Substitutions in a minibinder against an Archangium truncated hemoglobin

The target is the group 1 truncated hemoglobin from Archangium.

Target sequence: MHATQSLYEQLGGEEMVTKTVNIFYKKVLADPRLRPFFENMDMNRLESMQRAFLSTAFGGPGAYSGRDMRRAHTRLVALGMSDIHFDAVLGHLDGTLEELAVGKPLRDWAQALTESLRKDILGR

Starting minibinder: SMSIADRKRQKRLEKLASALKYLRKQLAASKGSPEAKETRENIAQLAEIFKAKGISYEEVEDEAKKL

Backbone model:
Amino acid sequence: MHATQSLYEQLGGEEMVTKTVNIFYKKVLADPRLRPFFENMDMNRLESMQRAFLSTAFGGPGAYSGRDMRRAHTRLVALGMSDIHFDAVLGHLDGTLEELAVGKPLRDWAQALTESLRKDILGR
Amino acid sequence: SMSIADRKRQKRLEKLASALKYLRKQLAASKGSPEAKETRENIAQLAEIFKAKGISYEEVEDEAKKL
Repeated sequence: MHATQSLYEQLGGEEMVTKTVNIFYKKVLADPRLRPFFENMDMNRLESMQRAFLSTAFGGPGAYSGRDMRRAHTRLVALGMSDIHFDAVLGHLDGTLEELAVGKPLRDWAQALTESLRKDILGR
Repeated sequence: SMSIADRKRQKRLEKLASALKYLRKQLAASKGSPEAKETRENIAQLAEIFKAKGISYEEVEDEAKKL
């Protein structure tokens, strides 16, 4: 079966996740609200977190459960990550996908799925 | 004029409507194919997000008609 129905597949699969990570990473580190949480983090760990986040948000293979997503962000929440930072992430994700020429309906679908992760990521 | 909270809710509604409209168009185009089942599942997942946000399916449908 041609598996083109998940958002992950419709965006272009793992190749698109890689392109998204590369652009998204730069936007996150350029944002003074977000940079303090990530700038001294091990780069392999940061890349893994971003891939897991995107795979989960897009419905791709290797998506994290809510528990795993919560556990992966516990330290960041303890350091003060909140709704403001999550909103910034949503904006950067939308901008990243727009730069990659992803149409608005697919970006809005991505926004809805990503929004559903908020409570687990922020530990609520 | 709309409050900040009302503006945020309206933007969320508009994005949900955009996603629903896309998936419904995809469903109509895939009628009778294996992809139709997956599209119905994607719509159901989106509807659970509506419910979790306190937004009715009818409200999203009405908004989608404006697009």

Every structure and outcome below expresses how a prediction model sees the interface, and none comes from an experiment.

Mutant 1. N42L, in helix 2 of the binder, is disfavored by the calculation relative to the starting design. The substitution trades an amide that can form hydrogen bonds for a hydrocarbon side chain of similar size. Neither version is placed reliably on the target, so no contact can account for the difference. The start remains the running best.

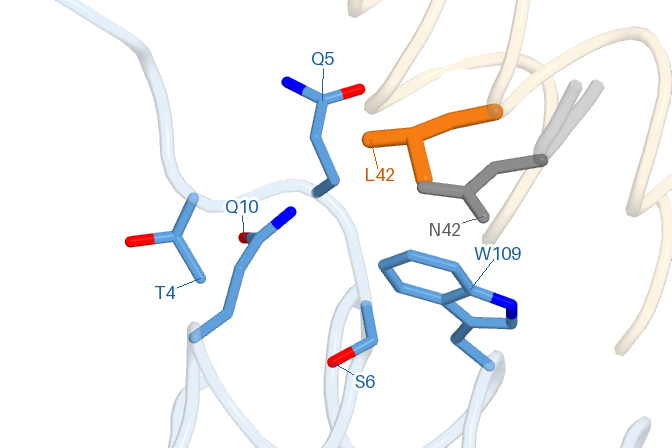
N42L is shown with target residues T4, Q5, S6, Q10 and W109, with the old side chain gray, the new one orange and the target's residues blue, as in all close-ups. In every panel, a dashed line is a polar contact in that particular model; the text counts only contacts that most of the models share.

Mutant 2. E35T is expected to hurt. It removes a negative charge early in helix 2 and leaves a short, branched hydroxyl side chain. The binding geometry is uncertain both before and after. Threonine's modest tendency to form helices could contribute, but that is only an inference.

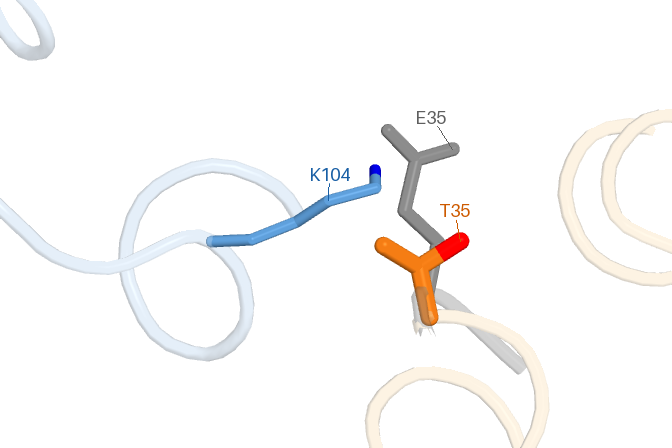
E35T appears with target K104, the old binder being laid onto the new pose.

Mutant 3. With T39Y, predicted affinity decreases. A large aromatic ring replaces a small side chain in helix 2, yet the binder still finds no well-defined position on the target. There are no dependable contacts to explain the loss, and T39 is retained.

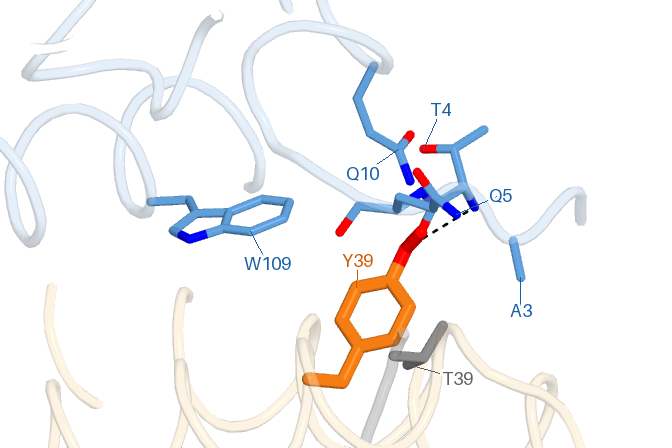
T39Y is drawn with target residues A3, T4, Q5, Q10 and W109.

Mutant 4. E35K is favored by the calculation and becomes the running best. The binder now takes up a defined position, with K35 lying against Q5 in the target's N-terminal loop. Lysine reverses the charge and offers a long, flexible hydrocarbon stem. Since threonine also removes the acid and fares worse, the benefit probably comes from lysine's reach or positive charge, beyond the mere loss of glutamate.

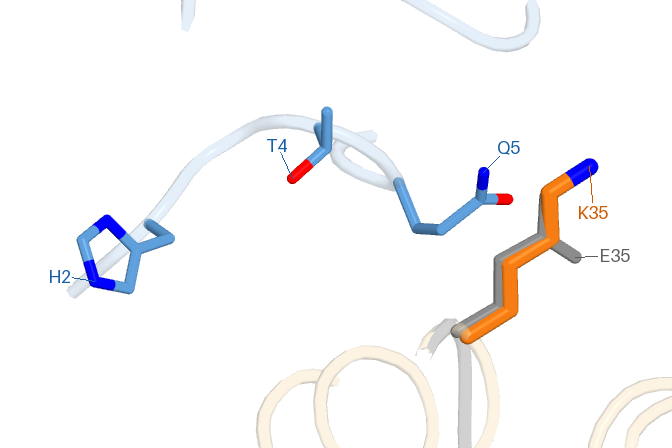
E35K is shown with H2, T4 and Q5 of the target.

Mutant 5. T39V leaves predicted affinity about the same. Valine keeps the branched shape of threonine while exchanging its hydroxyl for a methyl group, and neither residue makes a lasting contact with the target. The hydroxyl therefore seems dispensable. The running best still carries E35K alone.

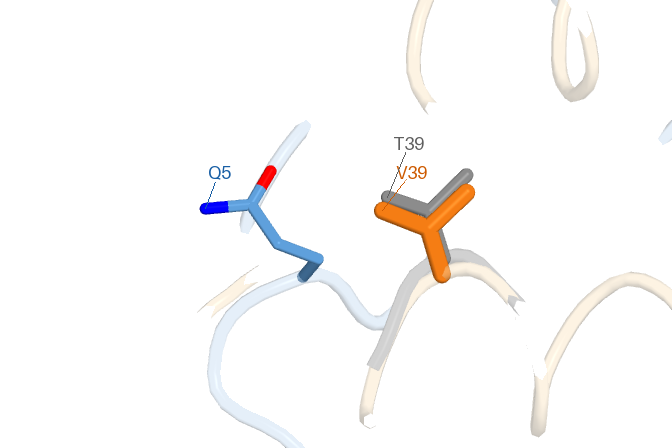
T39V is shown with target Q5.

Mutant 6. For I49T, predicted affinity decreases sharply. In the running best, I49 of helix 2 rests on target A112, L113 and S116, a largely nonpolar patch on one face of a helix. With the smaller, more polar threonine, the binder can no longer be placed with confidence. This suggests that I49 is a hydrophobic anchor for the whole interface.

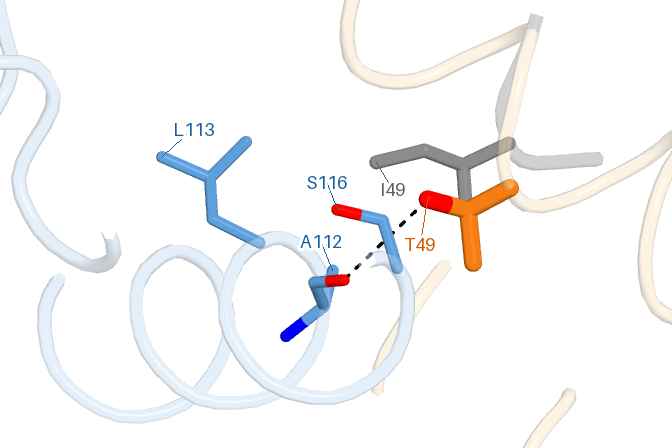
I49T is drawn with target residues A112, L113 and S116.

Mutant 7. E48K+E58K is strongly favored, and both substitutions join E35K in the running best. Position 48 lies in helix 2 and position 58 in helix 3, and neither engages the target consistently, before or after. Elsewhere, binder Q26 gains a hydrogen bond to target Q5. The two charge reversals may act through long-range electrostatics or through the binder's own fold. The contacts do not settle which, and neither substitution can be credited separately.

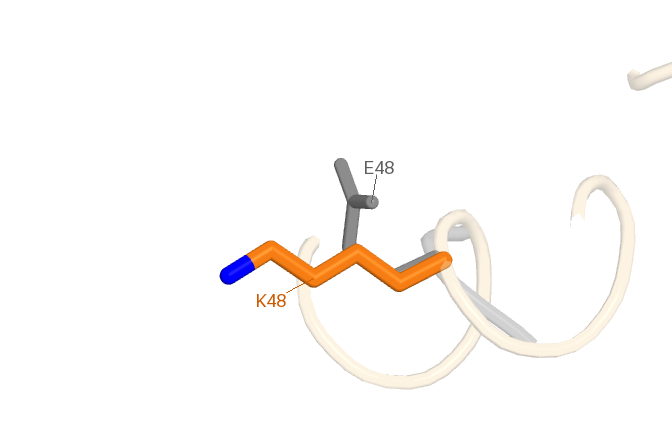
E48K is shown with no target residue near enough to be drawn.

Mutant 8. The calculation strongly disfavors I49L. Leucine still meets target A112 and S116 but loses L113. Farther away, binder Q26 loses its hydrogen bond to target Q5, and binder E38 loses both its packing against A3 and its hydrogen bond to the T4 backbone. Leucine and isoleucine are isomers, so size and hydrophobicity alone appear insufficient. Together with I49T, this points to a site that needs both the nonpolar bulk and the branching pattern of isoleucine.

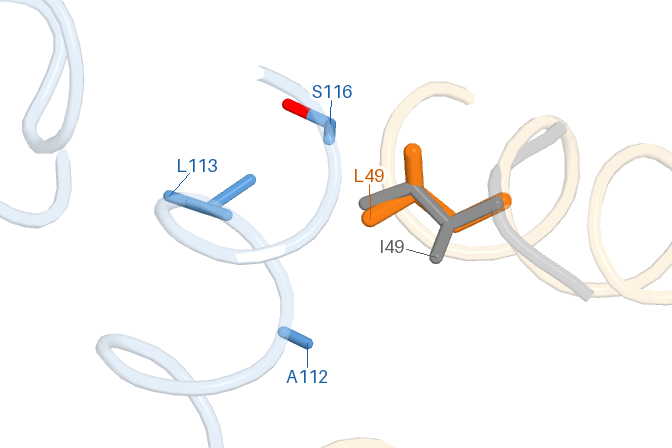
I49L appears with A112, L113 and S116 of the target.

Mutant 9. K35R+E38L is expected to hurt considerably. In the running best, E38 of helix 2 lies against target A3 and Q5 and forms hydrogen bonds to the T4 side chain and to the backbone of T4 and Q5. A leucine side chain cannot make these bonds and only touches T4, while R35 gives up the contact that K35 has with Q5. The bond from binder Q26 to Q5 also goes, although binder K15 gains one to target Q111. Loss of the glutamate's network is a plausible cause, but the pair does not isolate it.

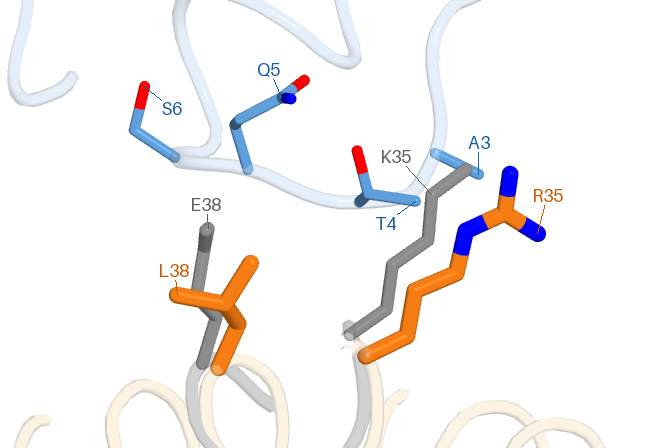
K35R+E38L is drawn with target residues A3, T4, Q5 and S6.

Mutant 10. L23K, in helix 1, brings a large decrease in predicted affinity. L23 sits against target W109, whose broad indole ring suits a nonpolar partner. With lysine there, the model no longer settles on a binding geometry. The likely cost is that of drawing a charged group out of water while giving up leucine's compact packing surface.

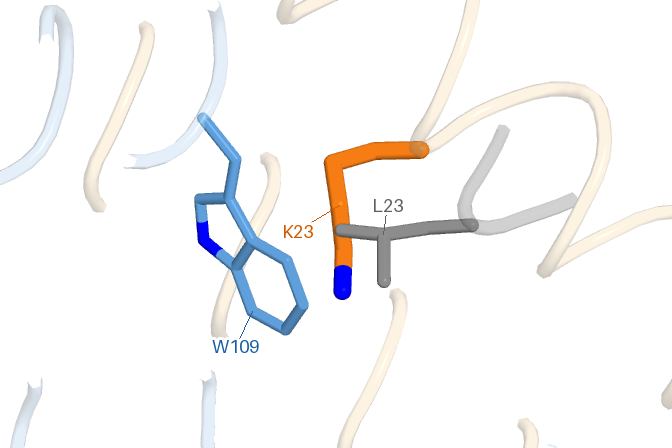
L23K is shown with target W109.

Mutant 11. L23R is strongly disfavored as well. The leucine contact with target W109 again gives way to an uncertain placement of the binder. Arginine can stack on tryptophan in other settings, but there is no reliable sign of that here. The two results suggest that this site is poorly suited to a long cationic side chain, and L23 stays.

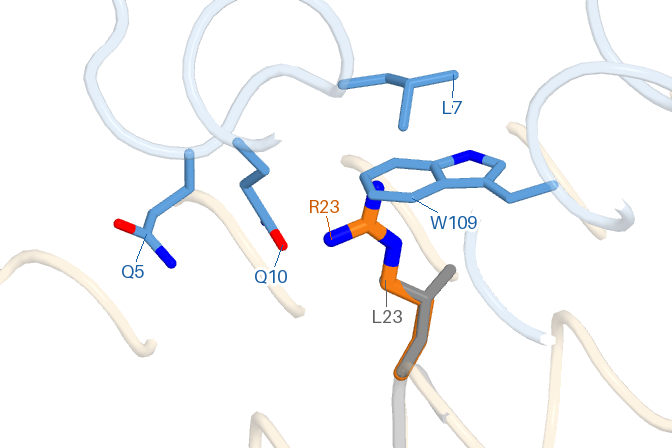
L23R, laid onto the earlier design's pose, appears with target Q5, L7, Q10 and W109.

Mutant 12. The calculation is essentially indifferent to A44D. Although position 44 belongs to helix 2, neither alanine nor aspartate holds a contact with the target. The added charge is presumably tolerated because it can remain in water. The substitution is not carried forward.

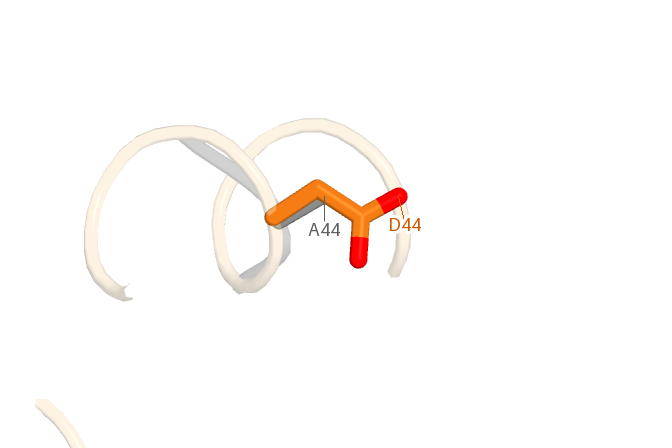
A44D is shown without target residues, none being close enough to draw.

Mutant 13. With E38Q, predicted affinity decreases steeply. Glutamine has nearly the shape of glutamate and lies against target T4 and Q5, but the hydrogen bonds to their backbone and to the T4 side chain disappear. A carboxylate accepts hydrogen bonds at both oxygens, which suits a loop presenting backbone NH groups and a hydroxyl. The neutral amide appears unable to fill that role. This single substitution also supports the view that losing E38 contributes to the result of mutant 9.

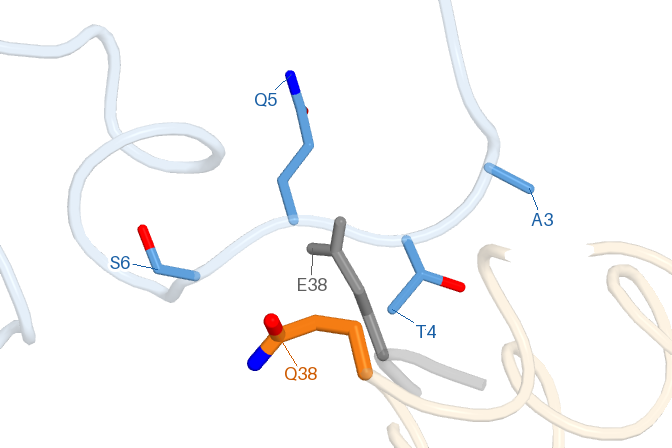
E38Q is shown with A3, T4, Q5 and S6 of the target.

Mutant 14. K35N is disfavored by the calculation. The shorter, neutral asparagine touches target A3 and T4 in place of Q5. At the same time, binder Q26 loses its hydrogen bond to Q5, and binder E38 loses its contact with A3 and its bond to the T4 backbone. Lysine may thus help hold the target loop in an arrangement that other binder residues can use.

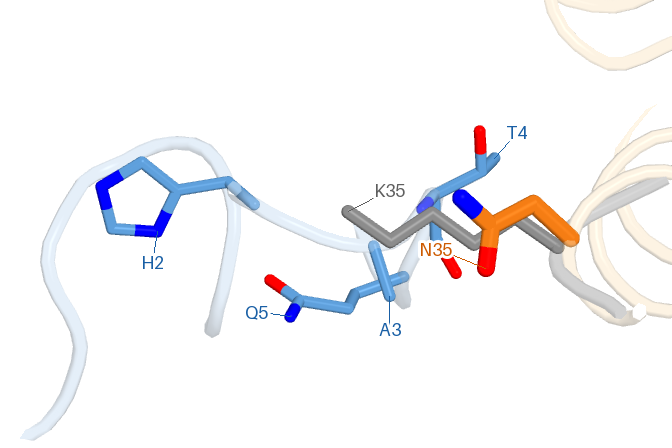
K35N is drawn with target residues H2, A3, T4 and Q5.

Mutant 15. R12L increases predicted affinity and is added to the running best. R12, in helix 1, has no persistent partner on the target, whereas L12 lies against E115. One helical turn away, binder K15 gains both packing and a hydrogen bond with target Q111. Glutamate has methylene groups beneath its charged tip, and leucine plausibly uses that surface. An acidic target residue does not always call for a basic partner.

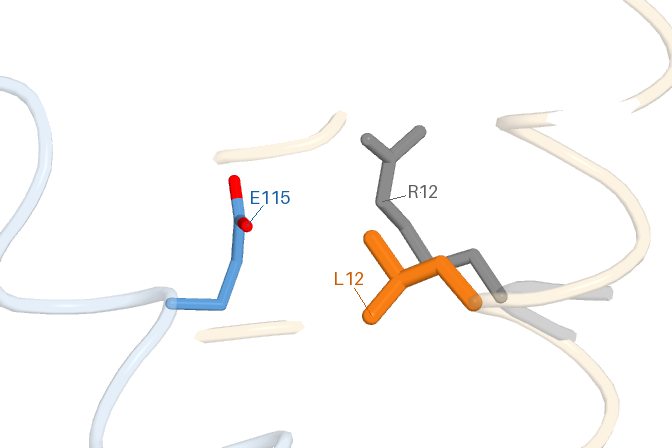
R12L is shown with target E115.

Mutant 16. L12K is expected to hurt substantially. The contact with target E115 vanishes, binder K15 loses both interactions with Q111, and the salt bridge between binder K8 and target D87 is lost. Like arginine, lysine fails to engage E115 steadily despite its complementary charge. Nonpolar packing at position 12 seems to help seat this stretch of helix 1.

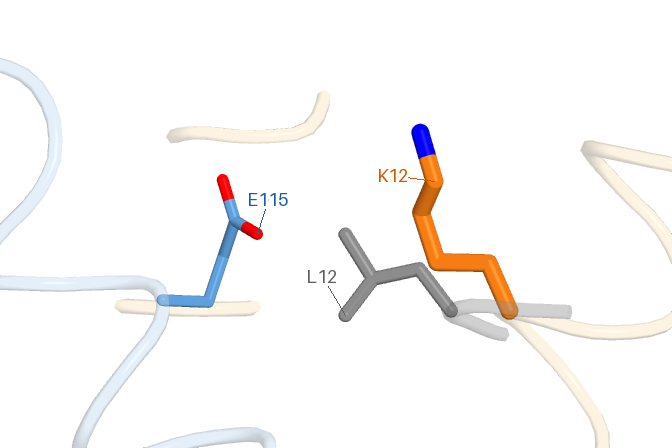
L12K is shown with target E115.

Mutant 17. K35E+Q45M is heavily disfavored. Both helix 2 positions change partners on the target, 35 moving from Q5 to A3 and 45 from L113 to W109. Binder E38 loses its packing against A3 and its hydrogen bonds to the backbone of T4 and Q5. The return to glutamate at 35 is a reasonable suspect in view of mutant 4, but methionine is not tested alone and its share is unknown.

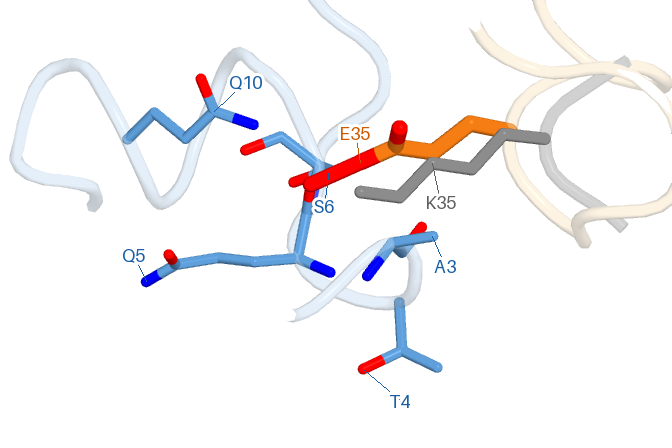
K35E appears with target A3, T4, Q5, S6 and Q10, the old binder being laid onto the new pose.

Mutant 18. Predicted affinity decreases greatly with L23V. Valine still touches target W109, and binder L16 gains a contact with A112, but binder E38 loses its packing against A3 and its bond to the T4 backbone. One reading is that the binder shifts to bring the shorter side chain to the ring, at the expense of its hold on the loop. Taken with the lysine and arginine mutants, this suggests that position 23 needs leucine's shape as well as its nonpolar character.

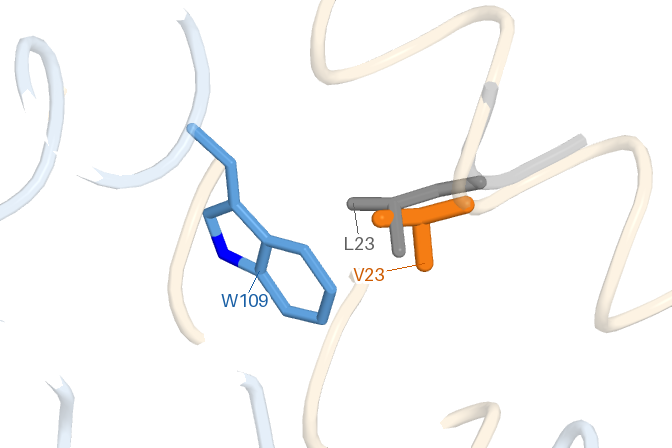
L23V is drawn with target W109.

Mutant 19. Q45N makes little difference to predicted affinity, and the running best is unchanged. Q45 rests against target L113, while asparagine, one methylene shorter, has no lasting contact. That interaction apparently contributes little, which shows that a residue can touch the target without being an anchor.

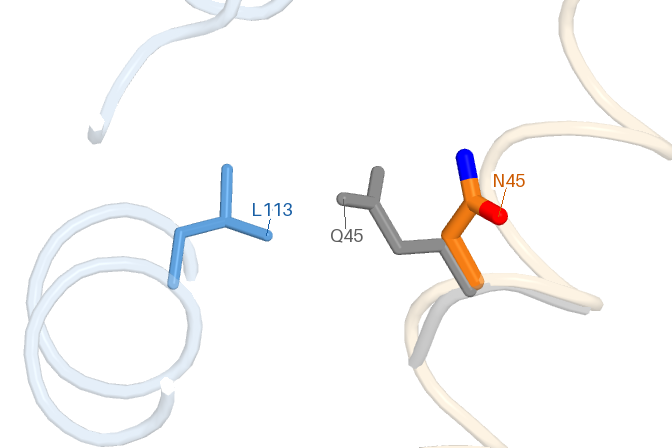
Q45N is shown with target L113.

The best design overall is mutant 15, which carries R12L+E35K+E48K+E58K. The calculation favors it strongly over the start and predicts its interface with confidence.

Final sequence: SMSIADRKRQKLLEKLASALKYLRKQLAASKGSPKAKETRENIAQLAKIFKAKGISYKEVEDEAKKL

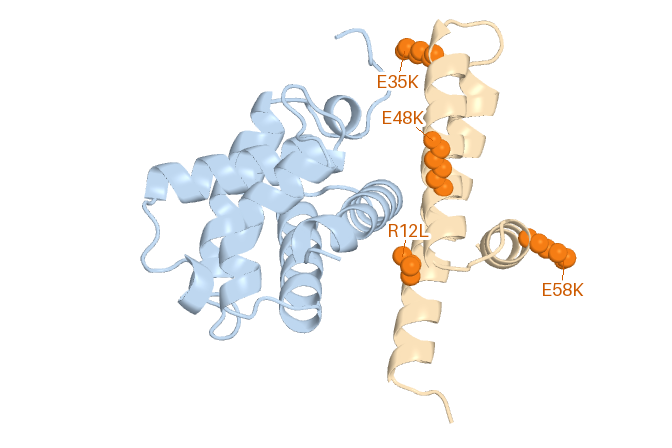
The whole final complex is shown with the target pale blue, the binder pale orange and the side chains that differ from the start as orange spheres.

Against this target, the predictions favor a binder that fits nonpolar side chains closely to the helix running from D108 to S116. Three binder positions stand out: leucine at 23 against W109, isoleucine at 49 against A112, L113 and S116, and leucine at 12 against E115. At the target's N-terminal loop, the preference is for charged side chains, with glutamate at binder position 38 accepting hydrogen bonds from T4 and Q5, and lysine at 35 lying against Q5. Lysines at 48 and 58 are favored as a pair over glutamates, although they make no steady contact.

Other modelled contacts surround these anchors. Binder A19, Y22 and N42 also meet target W109, and Y22 extends to P105 and L106. In the final design, binder Y22 and Q26 form hydrogen bonds to target Q10, as do binder S18 to D108, K15 to Q111 and N42 to the Q5 backbone. Binder K8 and K53 form salt bridges with target D87 and E115, respectively, although K53 also lies near the like charge of R118. Of these binder positions only 42 is varied, with asparagine preferred to leucine in the starting design, so the importance of the others is untested.

The predictions argue against a basic residue at binder position 12 or 23, a small polar one at 49, and removal of the carboxylate at 38. Even the conservative substitutions I49L, L23V and E38Q are expected to hurt greatly, whereas T39V, A44D and Q45N are tolerated without gain. The favored designs preserve the shape of the nonpolar anchors together with the hydrogen bonds to the target's loop.